How does a small protein grip a surface where oily side chains sit on loops and short helices, with charged groups around the edge? It must cover the hydrocarbon while leaving polar atoms either a partner or access to water. That is the problem posed by our target, a polyketide cyclase/dehydrase/lipid transport protein from Acetobacteraceae.

Here is the target: MPNFPDPRRHIDTQIEIATSPERVWSVLTDTEAYPSWNPFIRKLTGRLEPRQRLTVRLGGGKTDGGMVFHPEVVTVMPGRRLQWIGRLWGVPGLLTGTHDFEITQTGHGTLFRQSEAFAGVLLWFYDVETVRAEFIKMNRALKSRAEAA

We start from a minibinder of 71 residues, with an N-terminal loop and two helices: SLSLFELFNLDDMDPNDPEFKRKFREMFREIEKEFYKRIREISGKDPEERKQMEKAYKRLKKLFKEVLNRQ

The predicted pose of the binder on its target:
């Protein structure tokens, strides 16, 4: 077997939401409300503007448990895309995640995609596939909130 | 193998936590256990995969020191 670089993994999820892209965007970007509805991203603080650093707390079974990290916002396209990149504890090469939310208008509403590209040495020892289930939980909760009158 | 969420769900990991170094060392011990488990699982069957795992672990130890030394 040839030598390989550090592992890379990609997780990609999507859900159809029966409302406008603008409504989905407003729910996604109302980050102060996350603790009340978002089962995956339990808290998010900071400005959603390119090059701004956020503080993100991911879910974990305890109310305030789980991973905390400080990603940098890369892309903000109102009504369409929000993207950030983070390094676990600021350490290059340990674990880097590029998180991407995409909102696309459909004939019946909105397609919401949530994906992440992972890279780093930690992937030799740990599996990120369980993140897919967390993305799916968030997608469903966002759908329910966005569709609520 | 352990999921990242299972590892980090044991305790909140924050570099500014007064107990961060202790919690981080505990996490590293779990990673070390996983490394030796995986080395035993592949030993003798895939020498190149074992070599790659040992290189990765050596690099991980280096990054472990970097985490403890950042301010």
């Amino acid at each position: 077997m040839p030598n390989f670089p550090d592992p890379r993994r990609h997780i990609d999820t999507q859900i159809e939401i029966a409302t406008s892209p603008e409504r989905v965007w407003s729910v996604l970007t109302d980050t102060e409300a996350y603790p009340s509805w978002n089962p995956f991203i339990r808290k998010l603080t900071g400005r959603l503007e390119p090059r701004q650093r956020l503080t993100v707390r991911l879910g974990g079974g305890k109310t305030d448990g789980g991973m905390v990290f400080h990603p940098e916002v890369v892309t903000v396209m109102p009504g369409r895309r929000l993207q950030w990149i983070g390094r676990l504890w600021g350490v290059p090469g340990l674990l880097t995640g590029t998180h991407d939310f995409e909102i696309t208008q459909t004939g019946h509403g909105t397609l919401f995609r949530q994906s992440e590209a992972f890279a780093g040495v930690l992937l030799w020892f740990y599996d990120v596939e369980t993140v897919r289930a967390e993305f799916i939980k968030m997608n469903r909760a966002l759908k329910s909130r966005a569709e609520a009158a | 193998s352990l999921s990242l969420f299972e590892l980090f769900n044991l305790d909140d990991m924050d570099p500014n936590d007064p107990e961060f170094k202790r919690k981080f060392r505990e996490m590293f011990r779990e990673i070390e256990k996983e490394f030796y488990k995986r080395i035993r699982e592949i030993s003798g069957k895939d020498p190149e995969e074992r070599k790659q795992m040992e290189k990765a672990y050596k690099r991980l130890k280096k990054l472990f020191k970097e985490v403890l030394n950042r301010q």

Every structure and outcome here is computed, and none has been checked by experiment. All mutations are in the binder, and each mutant is built from the running best and compared with it.

## Mutant 1: Leu7 and Arg59

We begin with p.Leu7Tyr and p.Arg59Lys. Leu7, in the loop, rests against target Tyr126, while Arg59, in helix 2, forms a salt bridge with target Asp6 and touches Val121. The mutant comes out far behind in the prediction, with no reliable placement on the target. Lysine keeps the charge but may lack arginine's reach, although the bulkier tyrosine could equally be responsible.

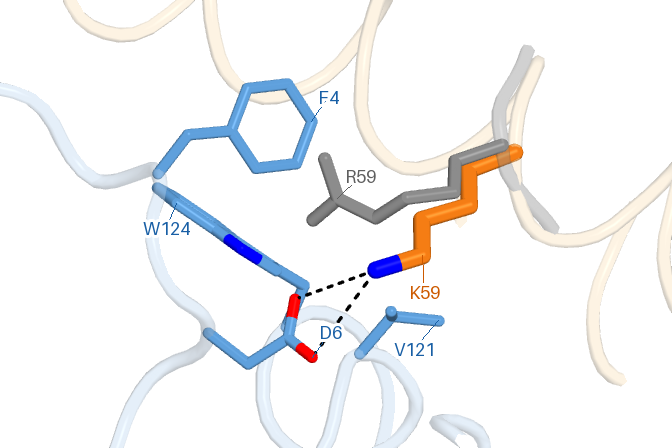
The site of p.Arg59Lys, with the old side chain in gray, the new in orange, and target Phe4, Asp6, Val121 and Trp124 in blue. Throughout, dashed lines are the polar contacts of just the one model drawn; a bond that most other predictions lack is treated as absent in the text.

## Mutant 2: Pro15 and Tyr57

Next come p.Pro15Ile, at a loop position without a steady partner, and p.Tyr57Val, where helix 2 meets target Phe125. The prediction is about level, so we keep the starting design. Ile15 reaches target Trp89 and Val57 still touches Phe125. New loop hydrogen bonds to target Val68 and His70 may offset contacts lost by helix 1.

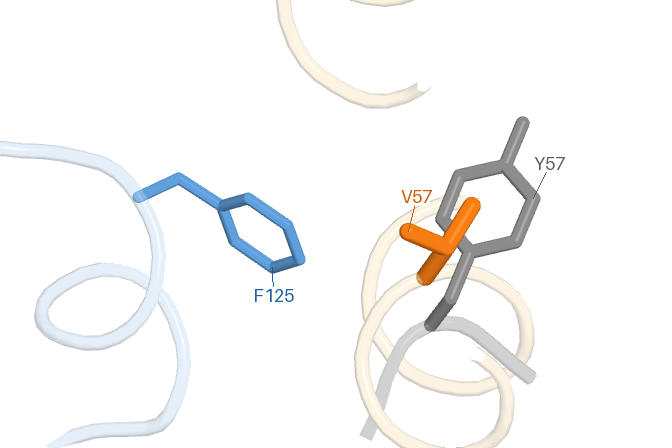
Mutation p.Tyr57Val beside target Phe125.

## Mutant 3: Asp12 and Phe24

Here p.Asp12Glu lengthens a loop residue paired with target Arg57, and p.Phe24Asn removes a helix 1 ring lying against target Trp89. This mutant comes out roughly even and is set aside. The binder shifts, Glu12 touches target Val68 and hydrogen-bonds to His70, and Asn24 has no steady partner. Neither original contact seems indispensable, perhaps because new ones compensate.

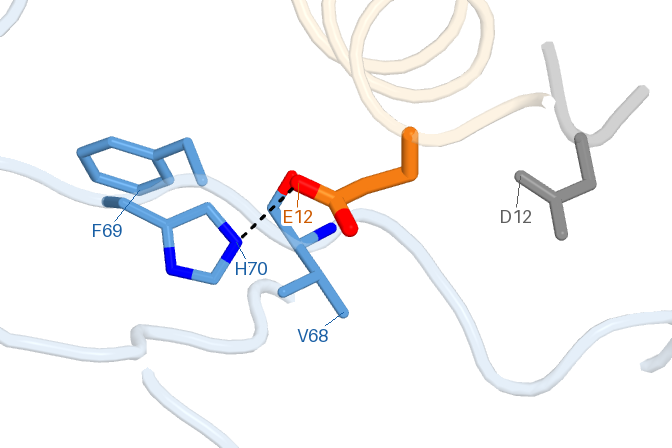
Mutation p.Asp12Glu near target Val68, Phe69 and His70, with the old binder laid onto the new pose.

## Mutant 4: Tyr57 and Arg59

Both p.Tyr57Lys and p.Arg59Ala fall in helix 2, where the tyrosine contacts target Phe125 and the arginine engages Asp6 and Val121. The prediction puts this pair far behind, and no dependable complex emerges. Alanine cannot make the salt bridge, and lysine brings charge to an aromatic patch; either could explain the result.

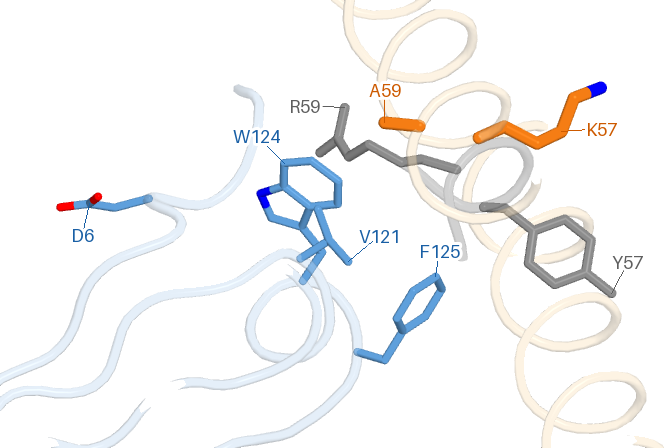
Mutations p.Arg59Ala and p.Tyr57Lys with target Asp6, Val121, Trp124 and Phe125.

## Mutant 5: Phe5 and Asp11

Now consider p.Phe5Lys and p.Asp11Glu in the loop. Phe5 nestles among target Phe40, Leu58, Thr130, Val131 and Glu134, whereas Asp11 has no regular contact. The mutant comes out ahead in the prediction and becomes the running best. Lys5 moves beside target Gly66, while Glu11 lies against Leu88 and Trp89 and hydrogen-bonds to the Trp89 backbone. Glutamate's extra reach may help the loop settle differently, but we cannot divide the credit.

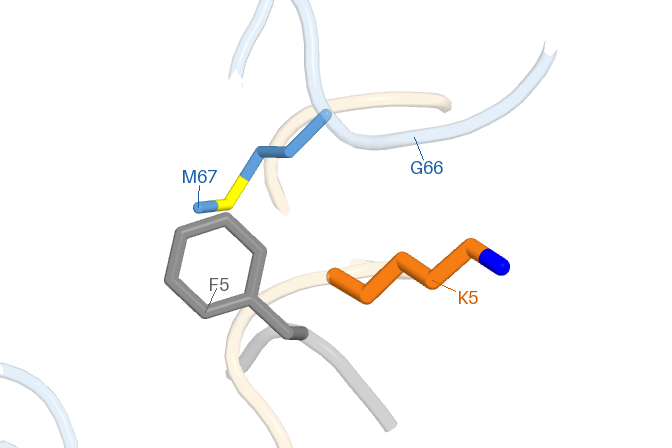
Mutation p.Phe5Lys near target Gly66 and Met67, with the old binder overlaid on the new pose.

## Mutant 6: Leu4 and Asn9

Staying in the loop, p.Leu4Trp enlarges a residue touching target Tyr126, and p.Asn9Ser shortens one hydrogen-bonded to the target's Gly66 backbone. In the prediction, this one falls behind. Trp4 spreads across a hydrophobic patch including target Met67, Leu95 and Phe118, but Ser9 loses the hydrogen bond and only grazes Met67. The added packing apparently fails to repay what is lost.

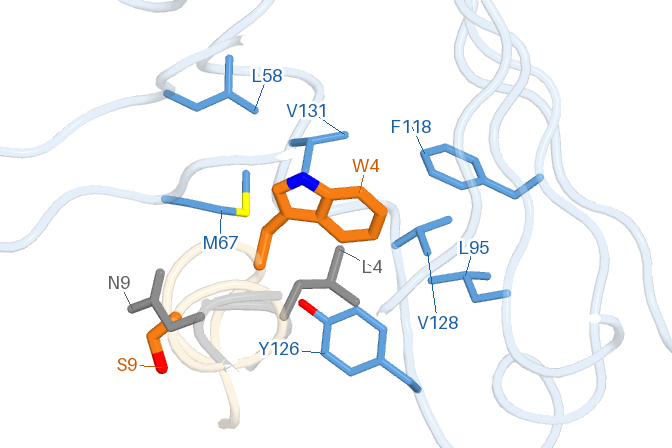
Mutations p.Leu4Trp and p.Asn9Ser among target residues including Met67, Leu95, Phe118 and Tyr126.

## Mutant 7: Leu4 and Arg59

This time p.Leu4Trp, beside target Tyr126, comes with p.Arg59Glu, which reverses the charge paired with target Asp6. The result lands far behind, without a trustworthy predicted pose. Since Trp4 allows a pose in mutant 6, repulsion between Glu59 and target Asp6 is the likelier cause.

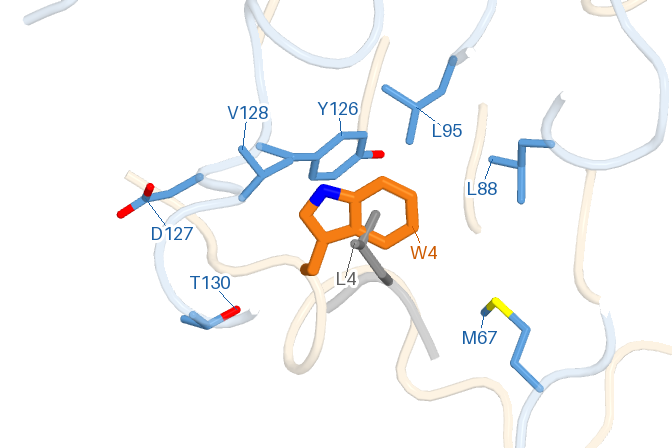
The site of p.Leu4Trp, with target residues including Met67, Leu95, Tyr126 and Val128.

## Mutant 8: Lys5 and Arg70

With p.Lys5Ser we shorten the loop residue touching target Gly66, and with p.Arg70Leu we replace a C-terminal hydrogen-bond donor to the target's Trp89 backbone. Together they come out behind. Ser5 contacts target Met67, and Leu70 finds no lasting partner. Leucine's side chain cannot donate that hydrogen bond, a plausible cost, though losing the lysine may also matter.

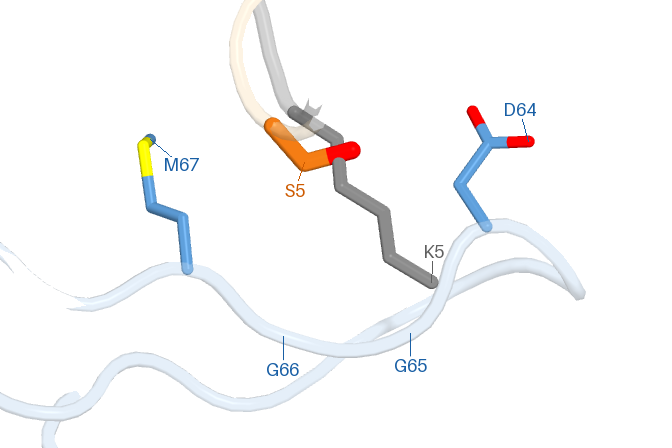
Mutation p.Lys5Ser beside target Asp64, Gly65, Gly66 and Met67.

## Mutant 9: Phe8 and Phe35

Each of p.Phe8Tyr and p.Phe35Tyr adds a hydroxyl. Phe8, in the loop, contacts target Met67, Phe69, Leu88 and Leu95; Phe35, in helix 1, meets Phe125. The prediction places the mutant ahead, and both tyrosines join the running best. The rings keep their partners, and binder Leu4 regains target Val128. Neither hydroxyl shows a new bond to the target, so the contacts leave the gain largely unexplained.

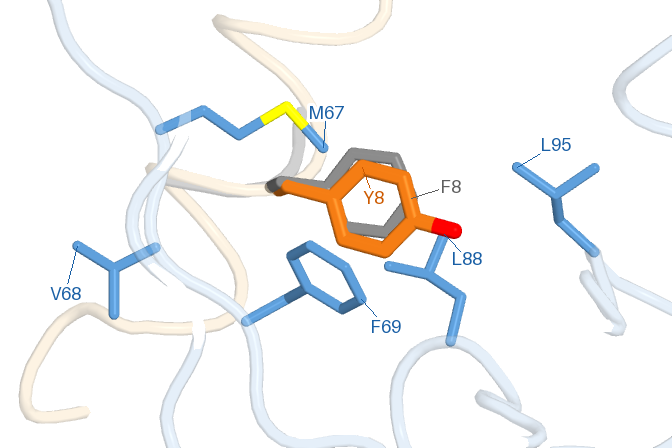
Mutation p.Phe8Tyr among target Met67, Val68, Phe69, Leu88 and Leu95.

## Mutant 10: Leu4 and Asn9

The pair p.Leu4Trp and p.Asn9Ser returns on this new background, where Leu4 touches target Tyr126 and Val128, and Asn9 bonds to the Gly66 backbone. It comes out far behind in the prediction. Trp4 now sits against target Phe40, Leu58 and Val131, and Ser9 merely brushes Met67. Binder Tyr8 and Glu11 lose target Leu95 and Leu88 respectively, suggesting a displaced loop.

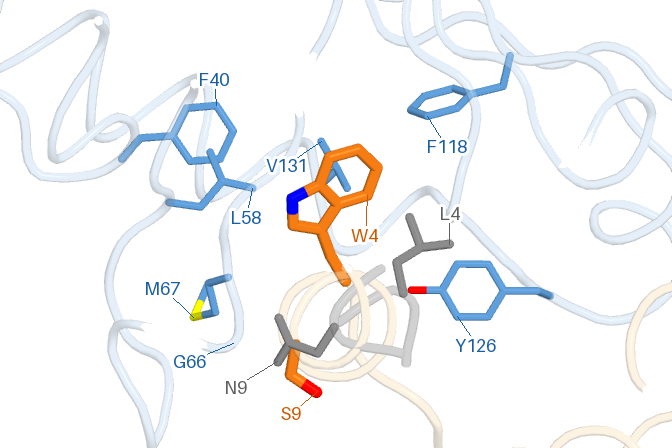
Mutations p.Leu4Trp and p.Asn9Ser with target residues including Phe40, Leu58, Gly66, Met67 and Val131.

## Mutant 11: Tyr35 and Leu60

Turning to the helices, p.Tyr35Arg replaces a ring against target Phe125, and p.Leu60Ile reshapes a helix 2 residue contacting Val121, Leu122 and Phe125. This mutant trails far behind. Ile60 retains those partners, but Arg35 hardly reaches Phe125. Lost aromatic packing is the natural suspect, although the two mutations are not tested separately.

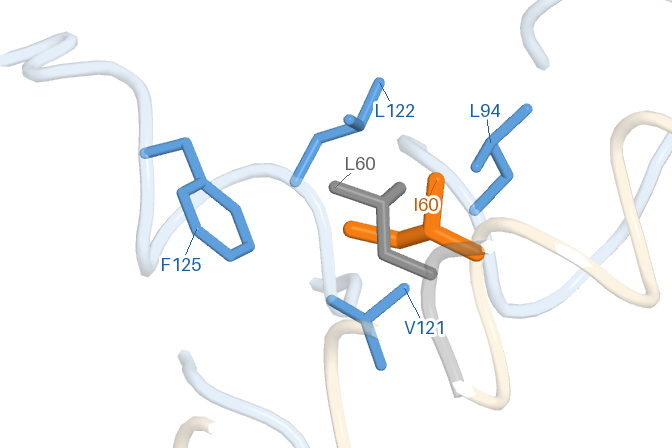
Mutation p.Leu60Ile with target Leu94, Val121, Leu122 and Phe125.

## Mutant 12: Leu4 and Ile31

Now p.Leu4Trp accompanies p.Ile31Val. Leu4 touches target Tyr126 and Val128, and Ile31, in helix 1, spans Phe125 and Tyr126. The prediction leaves the mutant far behind. The binder shifts, with Trp4 against target Val128 and Val131, and Val31 reaching only Phe125. Both positions lose Tyr126, which suggests that enclosing this target ring matters.

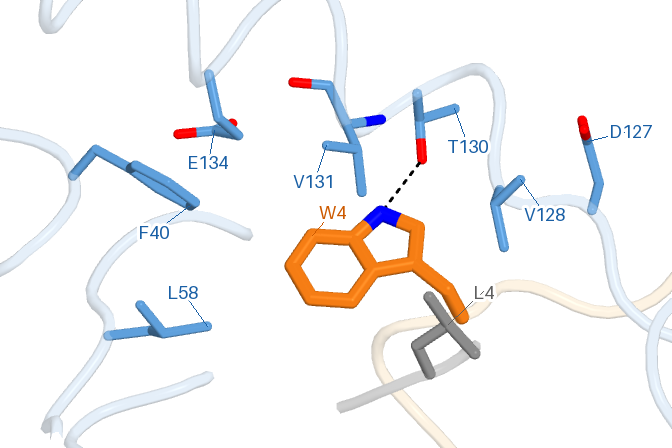
Mutation p.Leu4Trp near target residues including Asp127, Val128 and Val131.

## Mutant 13: Ser1 and Phe64

Take p.Ser1Val, at a terminus without steady contacts, and p.Phe64His, where helix 2 leans on target Leu94. They come out far behind in the prediction. Neither new residue holds a contact, and binder Tyr57 and Val67 lose target Phe125 and Trp89 respectively. The more polar histidine probably loosens this hydrophobic face of the helix.

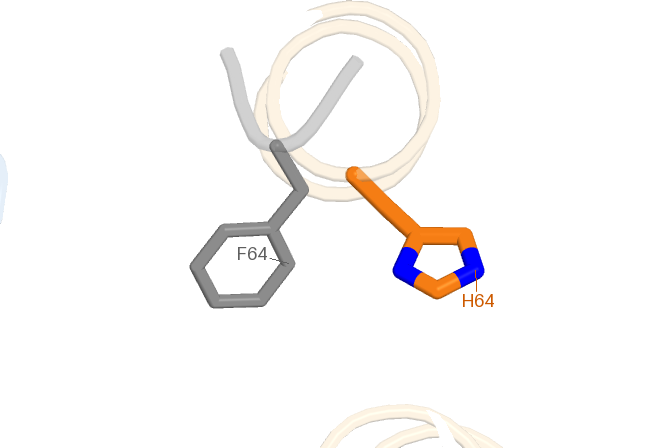
Mutation p.Phe64His, with the old binder laid onto the new pose and no target residue near enough to draw.

## Mutant 14: Glu11 and Leu60

Here p.Glu11Tyr changes the loop residue that touches target Leu88 and bonds to Trp89, while p.Leu60Glu changes the one facing Val121, Leu122 and Phe125. The mutant falls far behind, and the prediction cannot place it with confidence. Burying a carboxylate among hydrophobic groups is probably costly, and tyrosine may also disrupt the bond to Trp89.

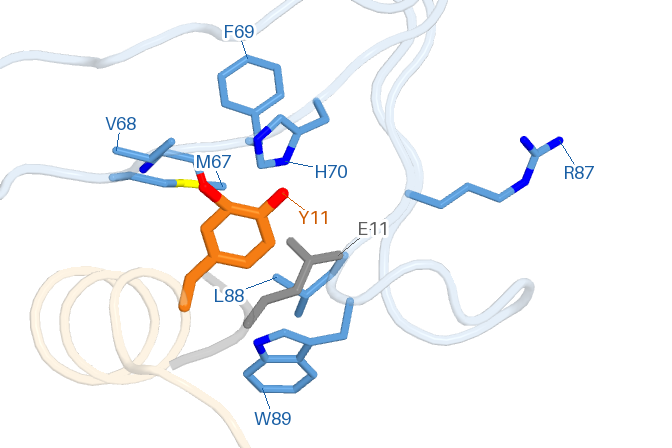
The site of p.Glu11Tyr, with target residues including His70, Leu88 and Trp89.

## Mutant 15: Leu2 and Asp12

In the loop, p.Leu2Tyr alters a neighbour of target Tyr126, and p.Asp12Gly removes a side chain that touches Val68 and hydrogen-bonds to His70. The predicted standing is far behind the running best. Tyr2 keeps its partner, but Gly12 holds neither. Glycine may both release an anchor and make the loop floppier, though Tyr2 could contribute.

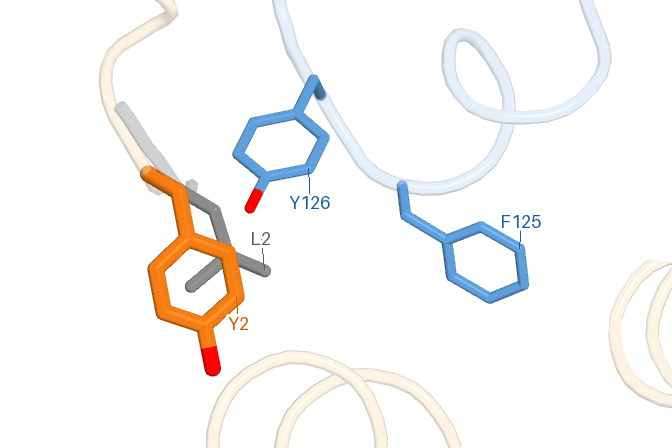
Mutation p.Leu2Tyr beside target Phe125 and Tyr126.

## Mutant 16: Asn9 and Ile31

This mutant combines p.Asn9Ser, at the hydrogen bond to target Gly66, with p.Ile31Val, at the contact with Phe125 and Tyr126. It comes out behind. Ser9 only skims target Met67, and Val31 again keeps Phe125 but loses Tyr126. The shorter side chains seem to lack reach, so we cannot blame the earlier tryptophan results on Trp4 alone.

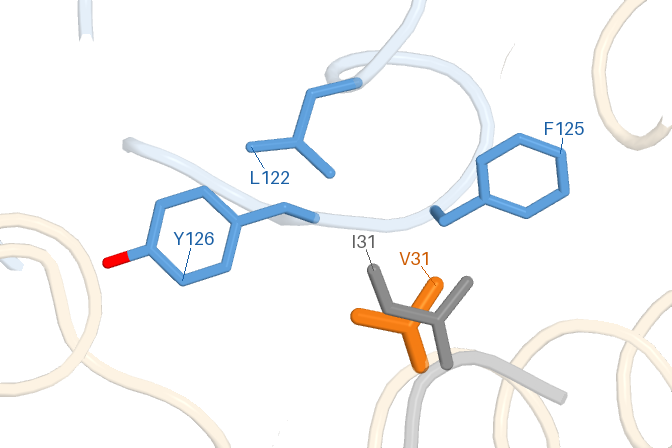
Mutation p.Ile31Val with target Leu122, Phe125 and Tyr126.

## Mutant 17: Leu2 and Lys5

Two isoleucines enter the loop through p.Leu2Ile and p.Lys5Ile. In the running best, Leu2 touches target Tyr126, while Lys5 lies against Met67 and bonds to the Gly65 backbone. The prediction puts them far behind. Both keep their packing partners, but the hydrogen bond disappears. That loss may be the reason, or branching close to the backbone may restrict the loop's shape.

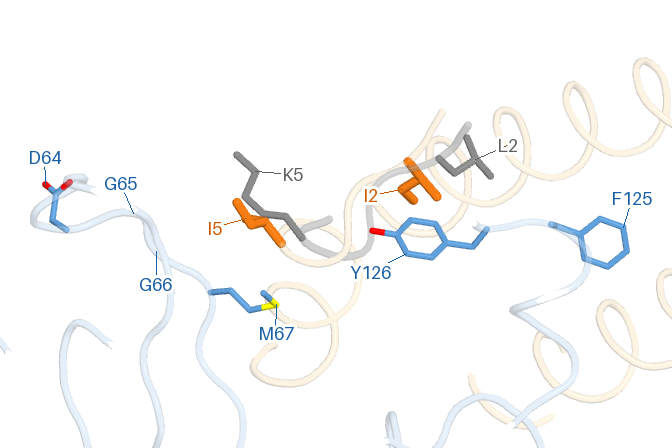
Mutations p.Lys5Ile and p.Leu2Ile with target residues including Gly65, Met67 and Tyr126.

## Mutant 18: Lys55 and Leu60

In helix 2, p.Lys55Ala trims a residue touching target Phe4, and p.Leu60Val trims the one against Val121, Leu122 and Phe125. The mutant comes out ahead in the prediction and becomes the running best. Both smaller residues keep their partners. Binder Leu2 gains backbone hydrogen bonds to target Phe125 and Asp127, and Ser3 bonds to target Thr130, while Tyr8 leaves target Met67 and Phe69. Less bulk may let the binder seat differently, though neither mutation is isolated.

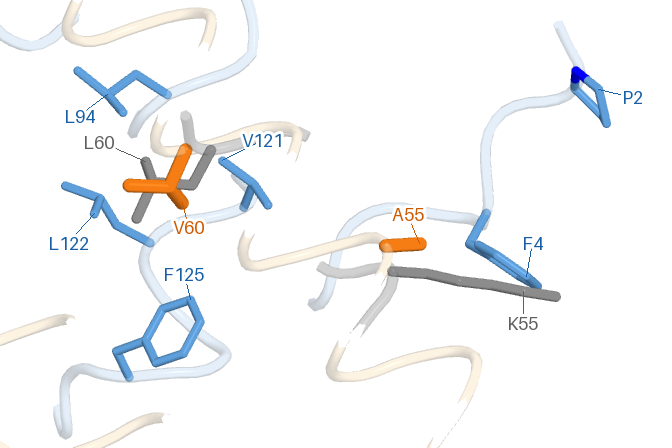
Mutations p.Leu60Val and p.Lys55Ala with target residues including Phe4, Val121, Leu122 and Phe125.

## What this target wants

Mutant 18 is the overall best, far ahead of the start and with a confidently predicted interface. It carries p.Phe5Lys, p.Phe8Tyr, p.Asp11Glu, p.Phe35Tyr, p.Lys55Ala and p.Leu60Val.

Its sequence is: SLSLKELYNLEDMDPNDPEFKRKFREMFREIEKEYYKRIREISGKDPEERKQMEAAYKRVKKLFKEVLNRQ

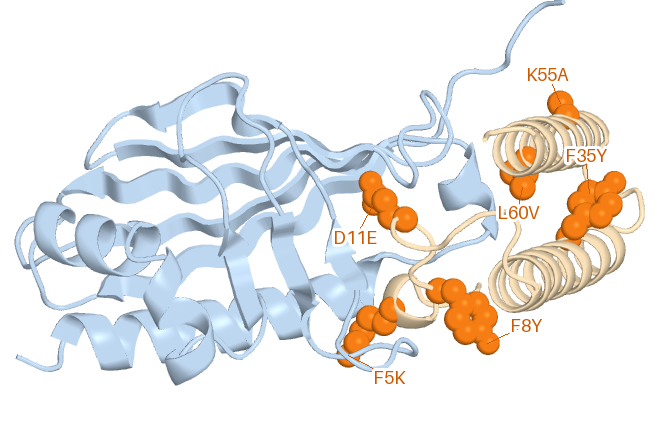
The final complex, with the target in pale blue, the binder in pale orange and side chains that differ from the start as orange spheres.

Because mutations come in pairs, our lessons about single positions remain inferences. The predictions favor a hydrophobic cradle around target Phe125 and Tyr126, made from binder Ile31, an aromatic ring at 35 and a compact aliphatic residue such as valine at 60. They also favor Phe64 against target Trp89 and Leu94, and Arg59 opposite target Asp6; every mutant that replaces this arginine lacks a reliable pose. Alanine suffices at binder position 55.

In the binder's loops, the predictions favor leucines at 2 and 4, whose backbones bond to target Asp127, along with Tyr8 and polar residues of sufficient reach. In the final model, Lys5 pairs with target Glu134, Asn9 lies against target Thr63, Glu11 rests on target His70 and Trp89, and Asp12 and Arg70 hydrogen-bond to target His70 and Trp89 respectively.

They argue against charged or more polar side chains at binder positions 35, 60 and 64, tryptophan at 4, and shortening or removing the polar side chains at 5, 9, 12 and 70.